# Mutating an antibody Fv against the bacterial DNA-binding protein HU

The starting design is an antibody Fv that sits across the strands and neighbouring loops of HU.

Target: MKKTASNDNLVTKMEIVRDLAKKSKLTHSVAKDILNNLLDIIERNLKKEKRLQIIGFGSFYTKLRSARTAINPNTRKPVQVPEKKLVKFAPGKALREAVNKK

Starting design: VH: EVQLVESGGGLVQPGGSLRLSCAASGFIFSFNRMHWVRQAPGKGLEWVSAISSDSDLIYYADSVKGRFTISRDNSKNTLYLQMNSLRAEDTAVYYCARFSFEPPTYPDDGTVWGQGTLVTVSS VL: DIQMTQSPSSLSASVGDRVTITCQASQDIFDNLNWYQQKPGKAPKLLIYDADNLETGVPSRFSGSGSGTDFTFTISSLQPEDIATYYCQQSLTYPYTFGQGTKVEIK

Structure prediction before any mutation:
Amino acid sequence: MKKTASNDNLVTKMEIVRDLAKKSKLTHSVAKDILNNLLDIIERNLKKEKRLQIIGFGSFYTKLRSARTAINPNTRKPVQVPEKKLVKFAPGKALREAVNKK
Amino acid sequence: EVQLVESGGGLVQPGGSLRLSCAASGFIFSFNRMHWVRQAPGKGLEWVSAISSDSDLIYYADSVKGRFTISRDNSKNTLYLQMNSLRAEDTAVYYCARFSFEPPTYPDDGTVWGQGTLVTVSS
Amino acid sequence: DIQMTQSPSSLSASVGDRVTITCQASQDIFDNLNWYQQKPGKAPKLLIYDADNLETGVPSRFSGSGSGTDFTFTISSLQPEDIATYYCQQSLTYPYTFGQGTKVEIK
């Protein structure tokens, strides 16, 4: 029975860590710590509604989804829901062009 | 009907203080981020301050930092602006606003401004 | 802070004319650009949000376009009730900042 590669179109955190370790000549443990710290830095700043701009790549920021009227799926009646922060990524020009390059 | 009504404006001397109020009705005030925006006579609009729905995040324009304090009382559906150390350049109509930059589900979900209250800082 | 530069500062046009106002941001604001109308003695009224979306109840003669740093607001056929001052405003980051305004008058 042929094993299906269910993740052919998916790169996982572990695979990113492995590639980071290889490219940077680091241990897997150190590369994992670096990635976790980067993700934590991103999260902490987005909680404070700061924009993270990585020039040549893109920006992470928050956009407010305003309080609004929604339909309760159980009662089918209008209900007010509070505002929420939506996390956004805006790719920079260089990244947009690189993805479309042959 | 969604309404925002400002009050507390008036004439004050430089160095004085005023507290503005904004009474909200027709929506769940505690669900919404609120803003103050001002307009000097004959001039453009200047954003002043914002406060999140739970008061955890508060922002000020540099021109008012350290002098103005935004606050809210969700039990009274009221937004406040405490203005201290007032200067002539603080003379303006002050608006409170609820901003919504999204497709509304209902007409009442959109952006709302009050009619403003005039603050005049003069000797 | 993100500066918003609006052009022109004033204009006069005839009823039925096409009117165009431009707005330039000092840095990339993506599509986070809104347009307001303000009539004398009144609070501003939101017309366009996120560059090209009409607010509820706004006539279809009003439109917006652009992204990044360059934005355009258009009234396709000017009406007498459109006499007002128009402002662009970025909503990407605090402080929200407005253009200096464009006063629109009927000839």

Each chain is numbered sequentially. Binder residues are marked HC (heavy chain) or LC (light chain), and unmarked residues belong to the target. All structures and binding effects here come from computation, not experiment.

HC CDR-H1 and CDR-H2 address Glu49 and the stretch from Gln80 to Glu83, while CDR-H3 runs along Arg65 to Thr69. The LC covers Arg51, Tyr61, Lys63 and Ala90. Each step mutates the baseline, the best design so far.

## Step 1: HC R33W + HC Y59H

HC Arg33 forms a salt bridge with Glu49, packs on Leu64 and shares a backbone hydrogen bond with Glu83. HC Tyr59 hydrogen-bonds to Glu49.

By the model, the variant is far less likely to bind, and it has no reliable pose. Removing both partners of Glu49 is a plausible cause.

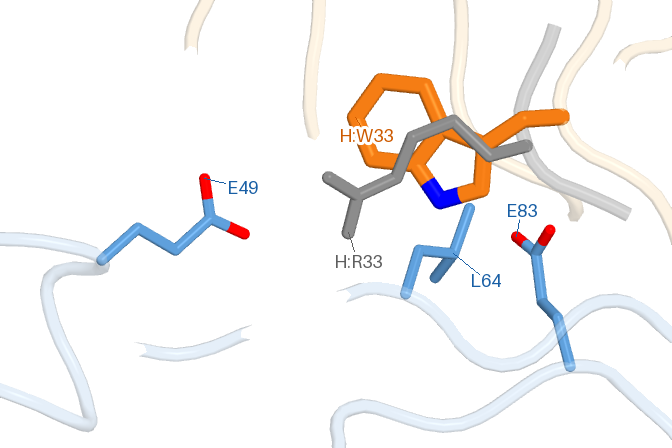
HC R33W near Glu49, Leu64 and Glu83, with the old side chain gray, the new one orange and target residues blue. Throughout, dashed lines are the polar contacts of just the one model drawn; the text goes by what most predictions agree on, which may be fewer bonds.

## Step 2: HC Y106H + LC L92F + LC Y94V

HC Tyr106 rests on Thr69 and Pro78, LC Leu92 lies against Arg51 and Tyr61, and LC Tyr94 grazes Glu49.

The predicted chance of binding hardly moves, so the baseline stays. LC Phe92 keeps leucine's partners, HC His106 retains only Thr69, and LC Val94 has no steady contact. These positions seem to allow some variation.

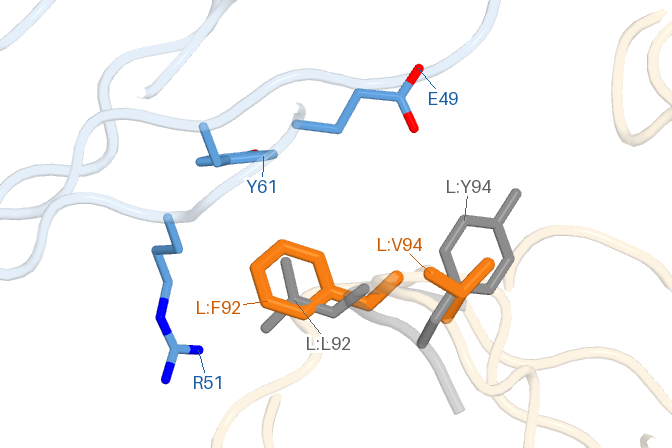
LC L92F + LC Y94V near Glu49, Arg51 and Tyr61.

## Step 3: HC L57N + HC S100G

HC Leu57 packs on Glu49, and HC Ser100 hydrogen-bonds to Ser66.

The model finds binding about as likely as before, and neither mutation is kept. HC Asn57 adds a hydrogen bond to Lys85, while HC Gly100 gives up the one to Ser66. Gain and loss may cancel.

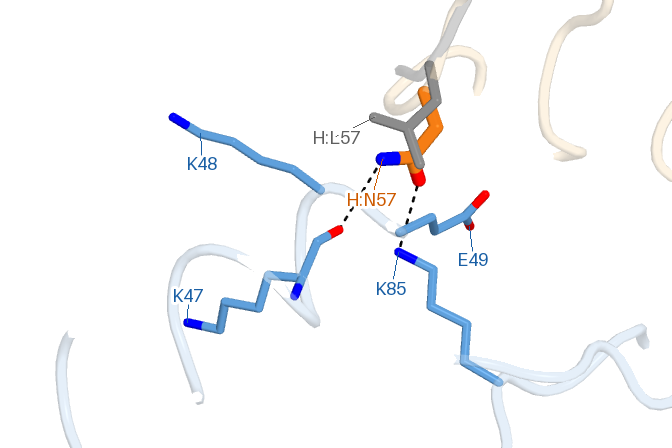
HC L57N beside Lys47, Lys48, Glu49 and Lys85.

## Step 4: HC L57N + HC E102T + HC Y106S

HC Leu57 contacts Glu49. HC Glu102 lies along Arg65 and bonds to the Ser66 backbone, and HC Tyr106 covers Thr69 and Pro78.

This design is more likely to bind, by the model, and becomes the baseline. HC Thr102 packs on Lys63 and Arg65, while HC Asn57 and HC Ser106 touch the target only lightly. Asparagine may suit the charged surroundings better than leucine, but the contacts offer no clear explanation.

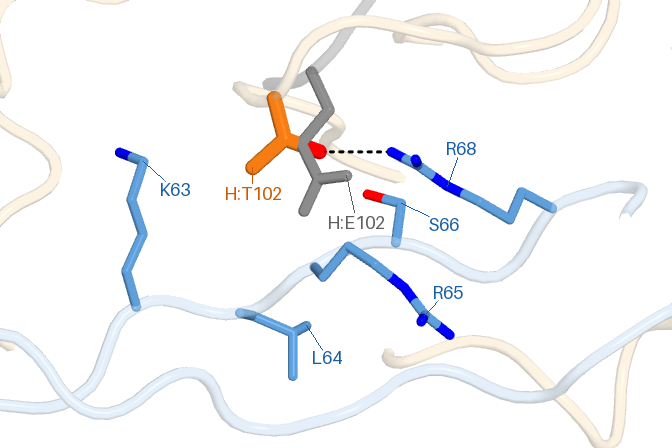
HC E102T beside Lys63, Arg65 and Ser66.

## Step 5: HC T102W + HC P103L + LC Y94A

HC Thr102 sits against Lys63 and Arg65, HC Pro103 has a backbone hydrogen bond with Arg68, and LC Tyr94 brushes Glu49.

Binding is predicted to be no more or less likely, leaving the baseline in place. HC Trp102 spreads onto Ser66, Arg68 and Leu86, but HC Leu103 loses the backbone bond and LC Ala94 has no steady contact. Wider coverage need not improve a design.

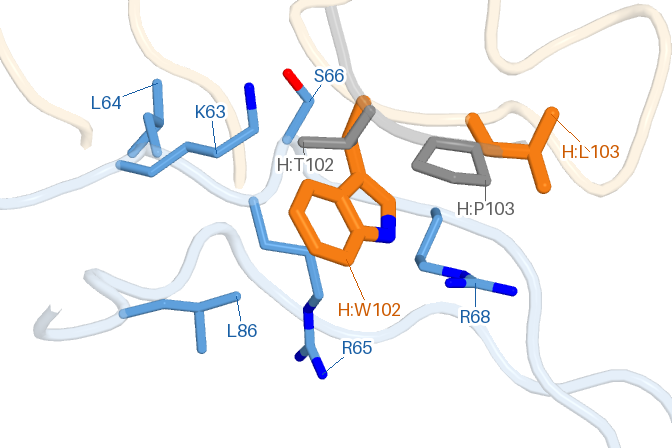
HC T102W + HC P103L near Lys63, Arg65, Arg68 and Leu86.

## Step 6: HC R33K + HC S52F + LC Y94S

HC Arg33 holds Glu49, Leu64 and Glu83. HC Ser52 just reaches Glu83, and LC Tyr94 just reaches Glu49.

The modelled likelihood of binding falls sharply, with no dependable pose. Lysine keeps the charge but may not reproduce arginine's reach and hydrogen bonding. HC Phe52 could also crowd the site.

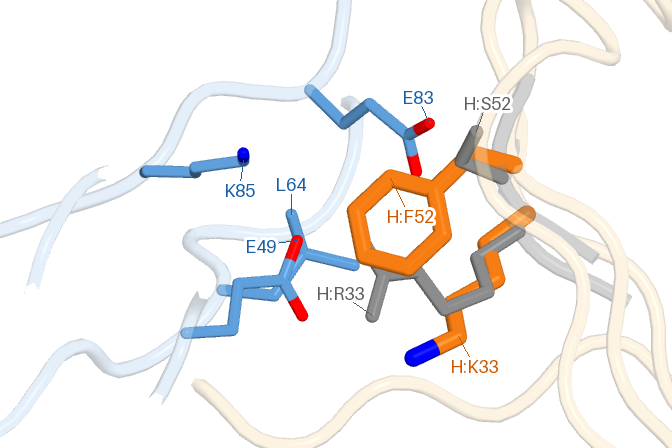
HC R33K + HC S52F near Glu49, Leu64, Glu83 and Lys85.

## Step 7: HC R33Y + LC D50E

Both original residues form salt bridges: HC Arg33 with Glu49, and LC Asp50 with Lys63.

The model rates this pair much less likely to bind and cannot place it confidently. Tyrosine removes a positive charge beside two target glutamates, the likelier problem, although the longer LC Glu50 may contribute.

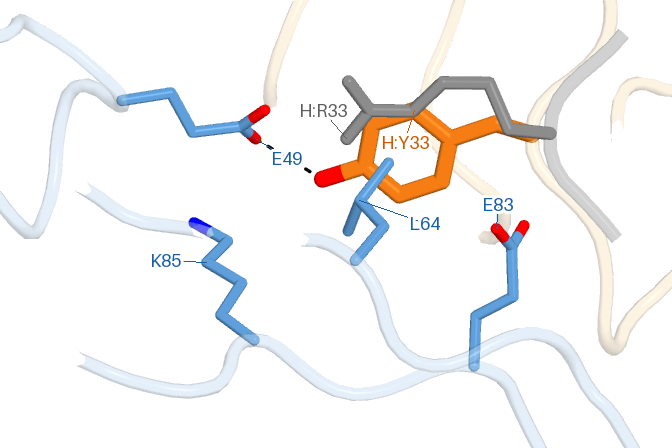
HC R33Y near Glu49, Leu64, Glu83 and Lys85.

## Step 8: HC T102E + HC T105E + HC S106F

HC Thr102 packs on Lys63 and Arg65. HC Thr105 contacts Arg68 and bonds to the Thr69 backbone, while HC Ser106 skims Thr69.

Binding becomes less likely in the model, so the baseline holds. HC Glu102 regains the Ser66 backbone bond but leaves Lys63, and HC Glu105 makes only glancing contact. HC Phe106 covers Thr69, Ile71 and Pro78. Adding acids beside target arginines apparently guarantees nothing, though the cause is unresolved.

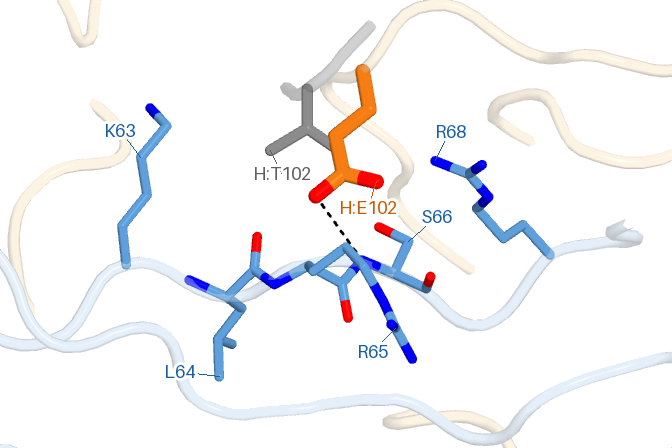
HC T102E beside Lys63, Arg65 and Ser66.

## Step 9: HC N32Y + HC Y59L + HC T102S

HC Asn32 lightly touches Ala67 and Glu83, HC Tyr59 bonds to Glu49, and HC Thr102 meets Lys63 and Arg65.

The result is far less likely to bind, by the model, and no trustworthy pose emerges. HC Leu59 cannot supply the hydroxyl for Glu49, and HC Tyr32 may be too bulky.

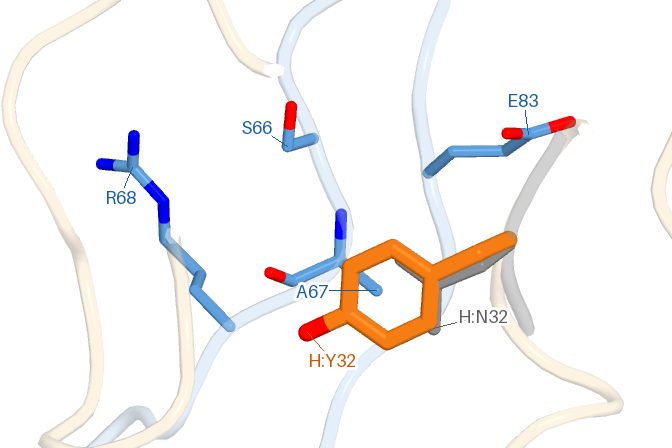
HC N32Y, laid onto the earlier design's pose, near Ser66, Ala67, Arg68 and Glu83.

## Step 10: HC S52R + HC S100R + LC D28A

HC Ser52 grazes Glu83, HC Ser100 hydrogen-bonds to Ser66, and LC Asp28 sits at the edge of Arg51.

Predicted binding becomes much less likely, and the pose is uncertain. The arginines may not fit where serines did, and all three mutations make the binder more positive against a surface rich in lysine and arginine.

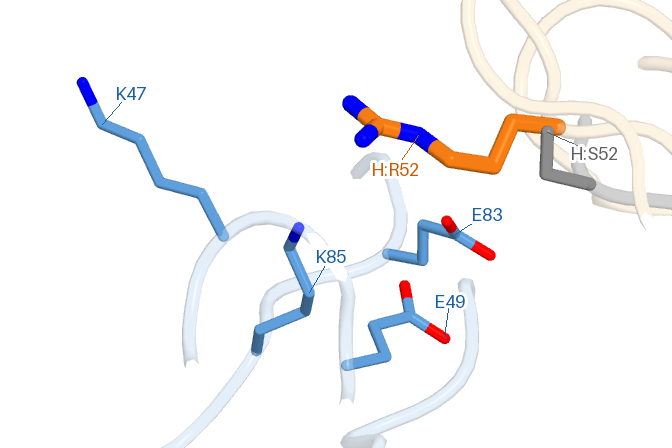
HC S52R near Lys47, Glu49, Glu83 and Lys85.

## Step 11: HC F101S + HC T102D + HC D109E

HC Phe101 brushes Lys63 and Ser66, HC Thr102 rests on Lys63 and Arg65, and HC Asp109 rests on Arg68.

The model sees essentially the same chance of binding, and the baseline is retained. HC Asp102 hydrogen-bonds to Ser66, HC Glu109 bonds to the Thr69 backbone, and HC Ser101 remains peripheral. An acid at HC 102 can therefore be accommodated, at least in this combination.

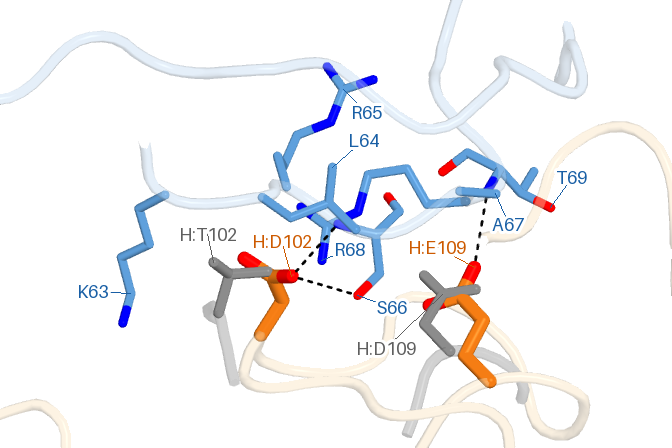
HC T102D + HC D109E along the target stretch from Lys63 to Thr69.

## Step 12: HC S52Y + HC D109W

HC Ser52 lies just within reach of Glu83, and HC Asp109 packs on Arg68.

With these aromatics, the model judges binding far less likely and finds no convincing pose. Every large residue tried at HC 52 has accompanied this outcome, suggesting limited room. Losing the acid beside Arg68 could also matter.

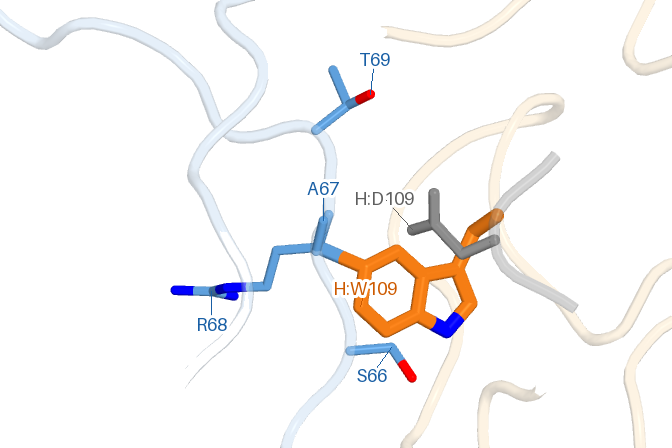
HC D109W near Ser66, Ala67, Arg68 and Thr69.

## Step 13: HC F31R + HC Y59F + LC L92I

HC Phe31 packs on Gln80, Val81 and Pro82, and its backbone pairs with that of Glu83. HC Tyr59 bonds to Glu49, and LC Leu92 contacts Arg51 and Tyr61.

The chance of binding drops steeply in the model, leaving no reliable pose. Arginine probably suits the largely nonpolar patch poorly, and HC Phe59 lacks the hydroxyl. Either could be responsible.

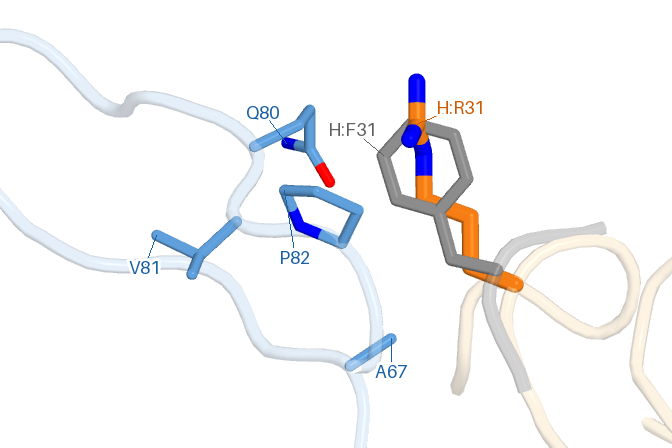
HC F31R near Ala67, Gln80, Val81 and Pro82.

## Step 14: HC P104D + LC L92F + LC Y94H

HC Pro104 has no steady target contact. LC Leu92 lies on Arg51 and Tyr61, and LC Tyr94 grazes Glu49.

The model finds this variant more likely to bind, making it the new baseline. LC Phe92 keeps the same partners, LC His94 brushes Glu49 and Leu64, and HC Asp104 stays off the target. Elsewhere, HC Arg33 gains a salt bridge to Glu83 and HC Asn57 bonds to the Lys47 backbone. The benefit may be indirect, and LC L92F brought no gain in the step 2 combination.

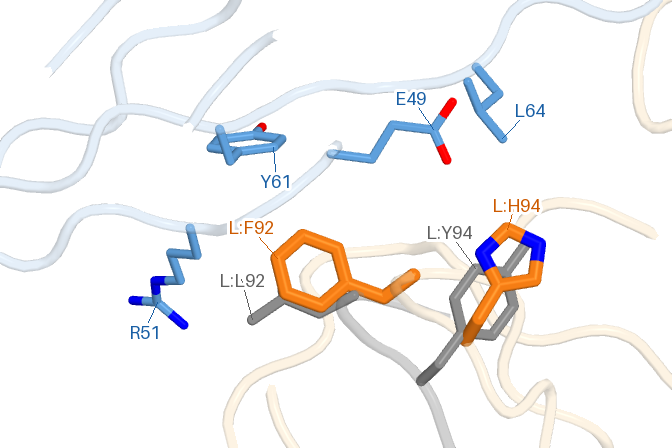
LC L92F + LC Y94H near Glu49, Arg51, Tyr61 and Leu64.

## Step 15: HC N57L + HC S100A + LC F92L

HC Asn57 packs on Glu49 and hydrogen-bonds to Lys85 and the Lys47 backbone. HC Ser100 skims Ser66 and Ala67, while LC Phe92 covers Arg51 and Tyr61.

This variant is far less likely to bind, by the model, and is set aside. HC Leu57 keeps only the Glu49 packing, and HC Ser53 loses its bonds to Glu83. HC Ala100 and LC Leu92 change their contacts little, so a weakened polar network around CDR-H2 seems the likeliest cause.

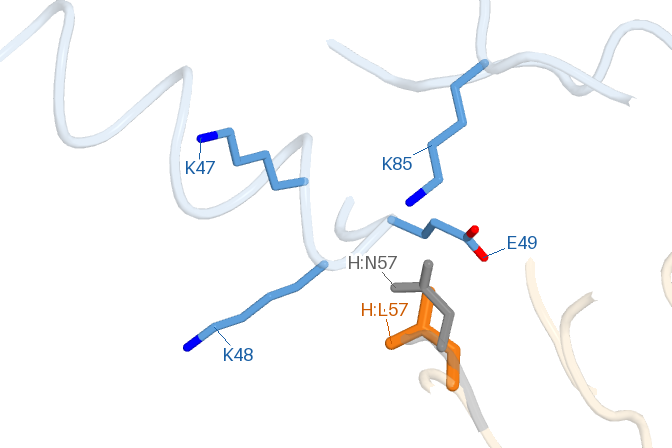
HC N57L beside Lys47, Lys48, Glu49 and Lys85.

## Step 16: HC T105K + LC T93I

HC Thr105 packs on Thr69 and Ile71 and bonds to the Thr69 backbone. LC Thr93 has no steady contact.

Binding is predicted to be more likely, and both mutations are carried forward. HC Lys105 only grazes Arg68, and LC Ile93 only grazes Glu49. HC Thr102 now hydrogen-bonds to the side chain and backbone of Ser66, so CDR-H3 may settle differently. The mutated residues' own contacts do not explain the gain.

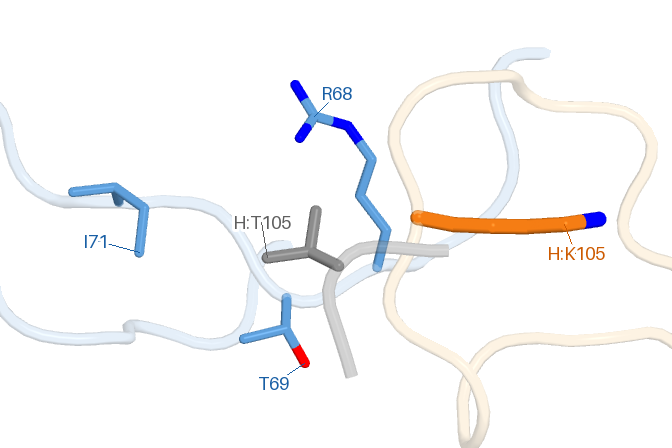
HC T105K near Arg68, Thr69 and Ile71.

## The resulting design

The step 16 design is the best overall. It has a confidently modelled interface and is predicted to be far more likely to bind than the start. It carries HC L57N + E102T + P104D + T105K + Y106S and LC L92F + T93I + Y94H.

Final design: VH: EVQLVESGGGLVQPGGSLRLSCAASGFIFSFNRMHWVRQAPGKGLEWVSAISSDSDNIYYADSVKGRFTISRDNSKNTLYLQMNSLRAEDTAVYYCARFSFTPDKSPDDGTVWGQGTLVTVSS VL: DIQMTQSPSSLSASVGDRVTITCQASQDIFDNLNWYQQKPGKAPKLLIYDADNLETGVPSRFSGSGSGTDFTFTISSLQPEDIATYYCQQSFIHPYTFGQGTKVEIK

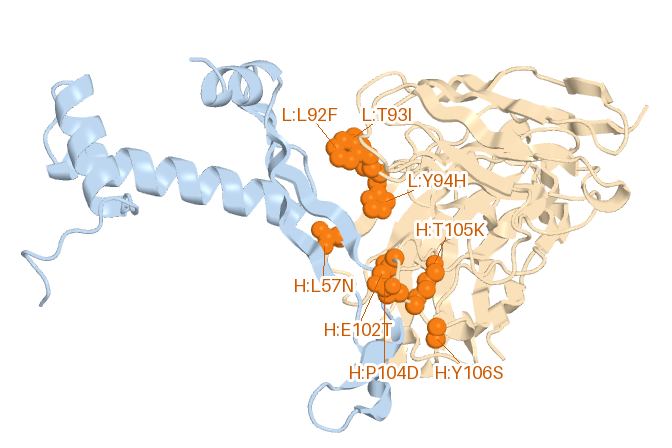
The whole final complex, with the target pale blue, the binder pale orange and side chains that differ from the start as orange spheres.

## What HU wants from a binder

Mutations always came in groups, so preferences at single positions are inferences. The predictions favor a polar network around Glu49 and Glu83: HC Arg33 bridging both, the HC Tyr59 hydroxyl on Glu49, HC Ser53 on Glu83, and HC Asn57 reaching Lys47 and Lys85.

Around it, they favor aromatic packing by HC Phe31 on Gln80 to Pro82, LC Phe30 on Tyr61 and Ala90, and LC Phe92 on Arg51 and Tyr61. Short polar side chains serve the target's strands, with HC Thr102 at Ser66, HC Asp109 at Arg68 and Thr69, and LC Asn32 and LC Asp50 at Lys63.

The predictions argue against replacing HC Arg33 or HC Tyr59, enlarging HC Ser52, or adding bulk to CDR-H3 merely to cover more of the target.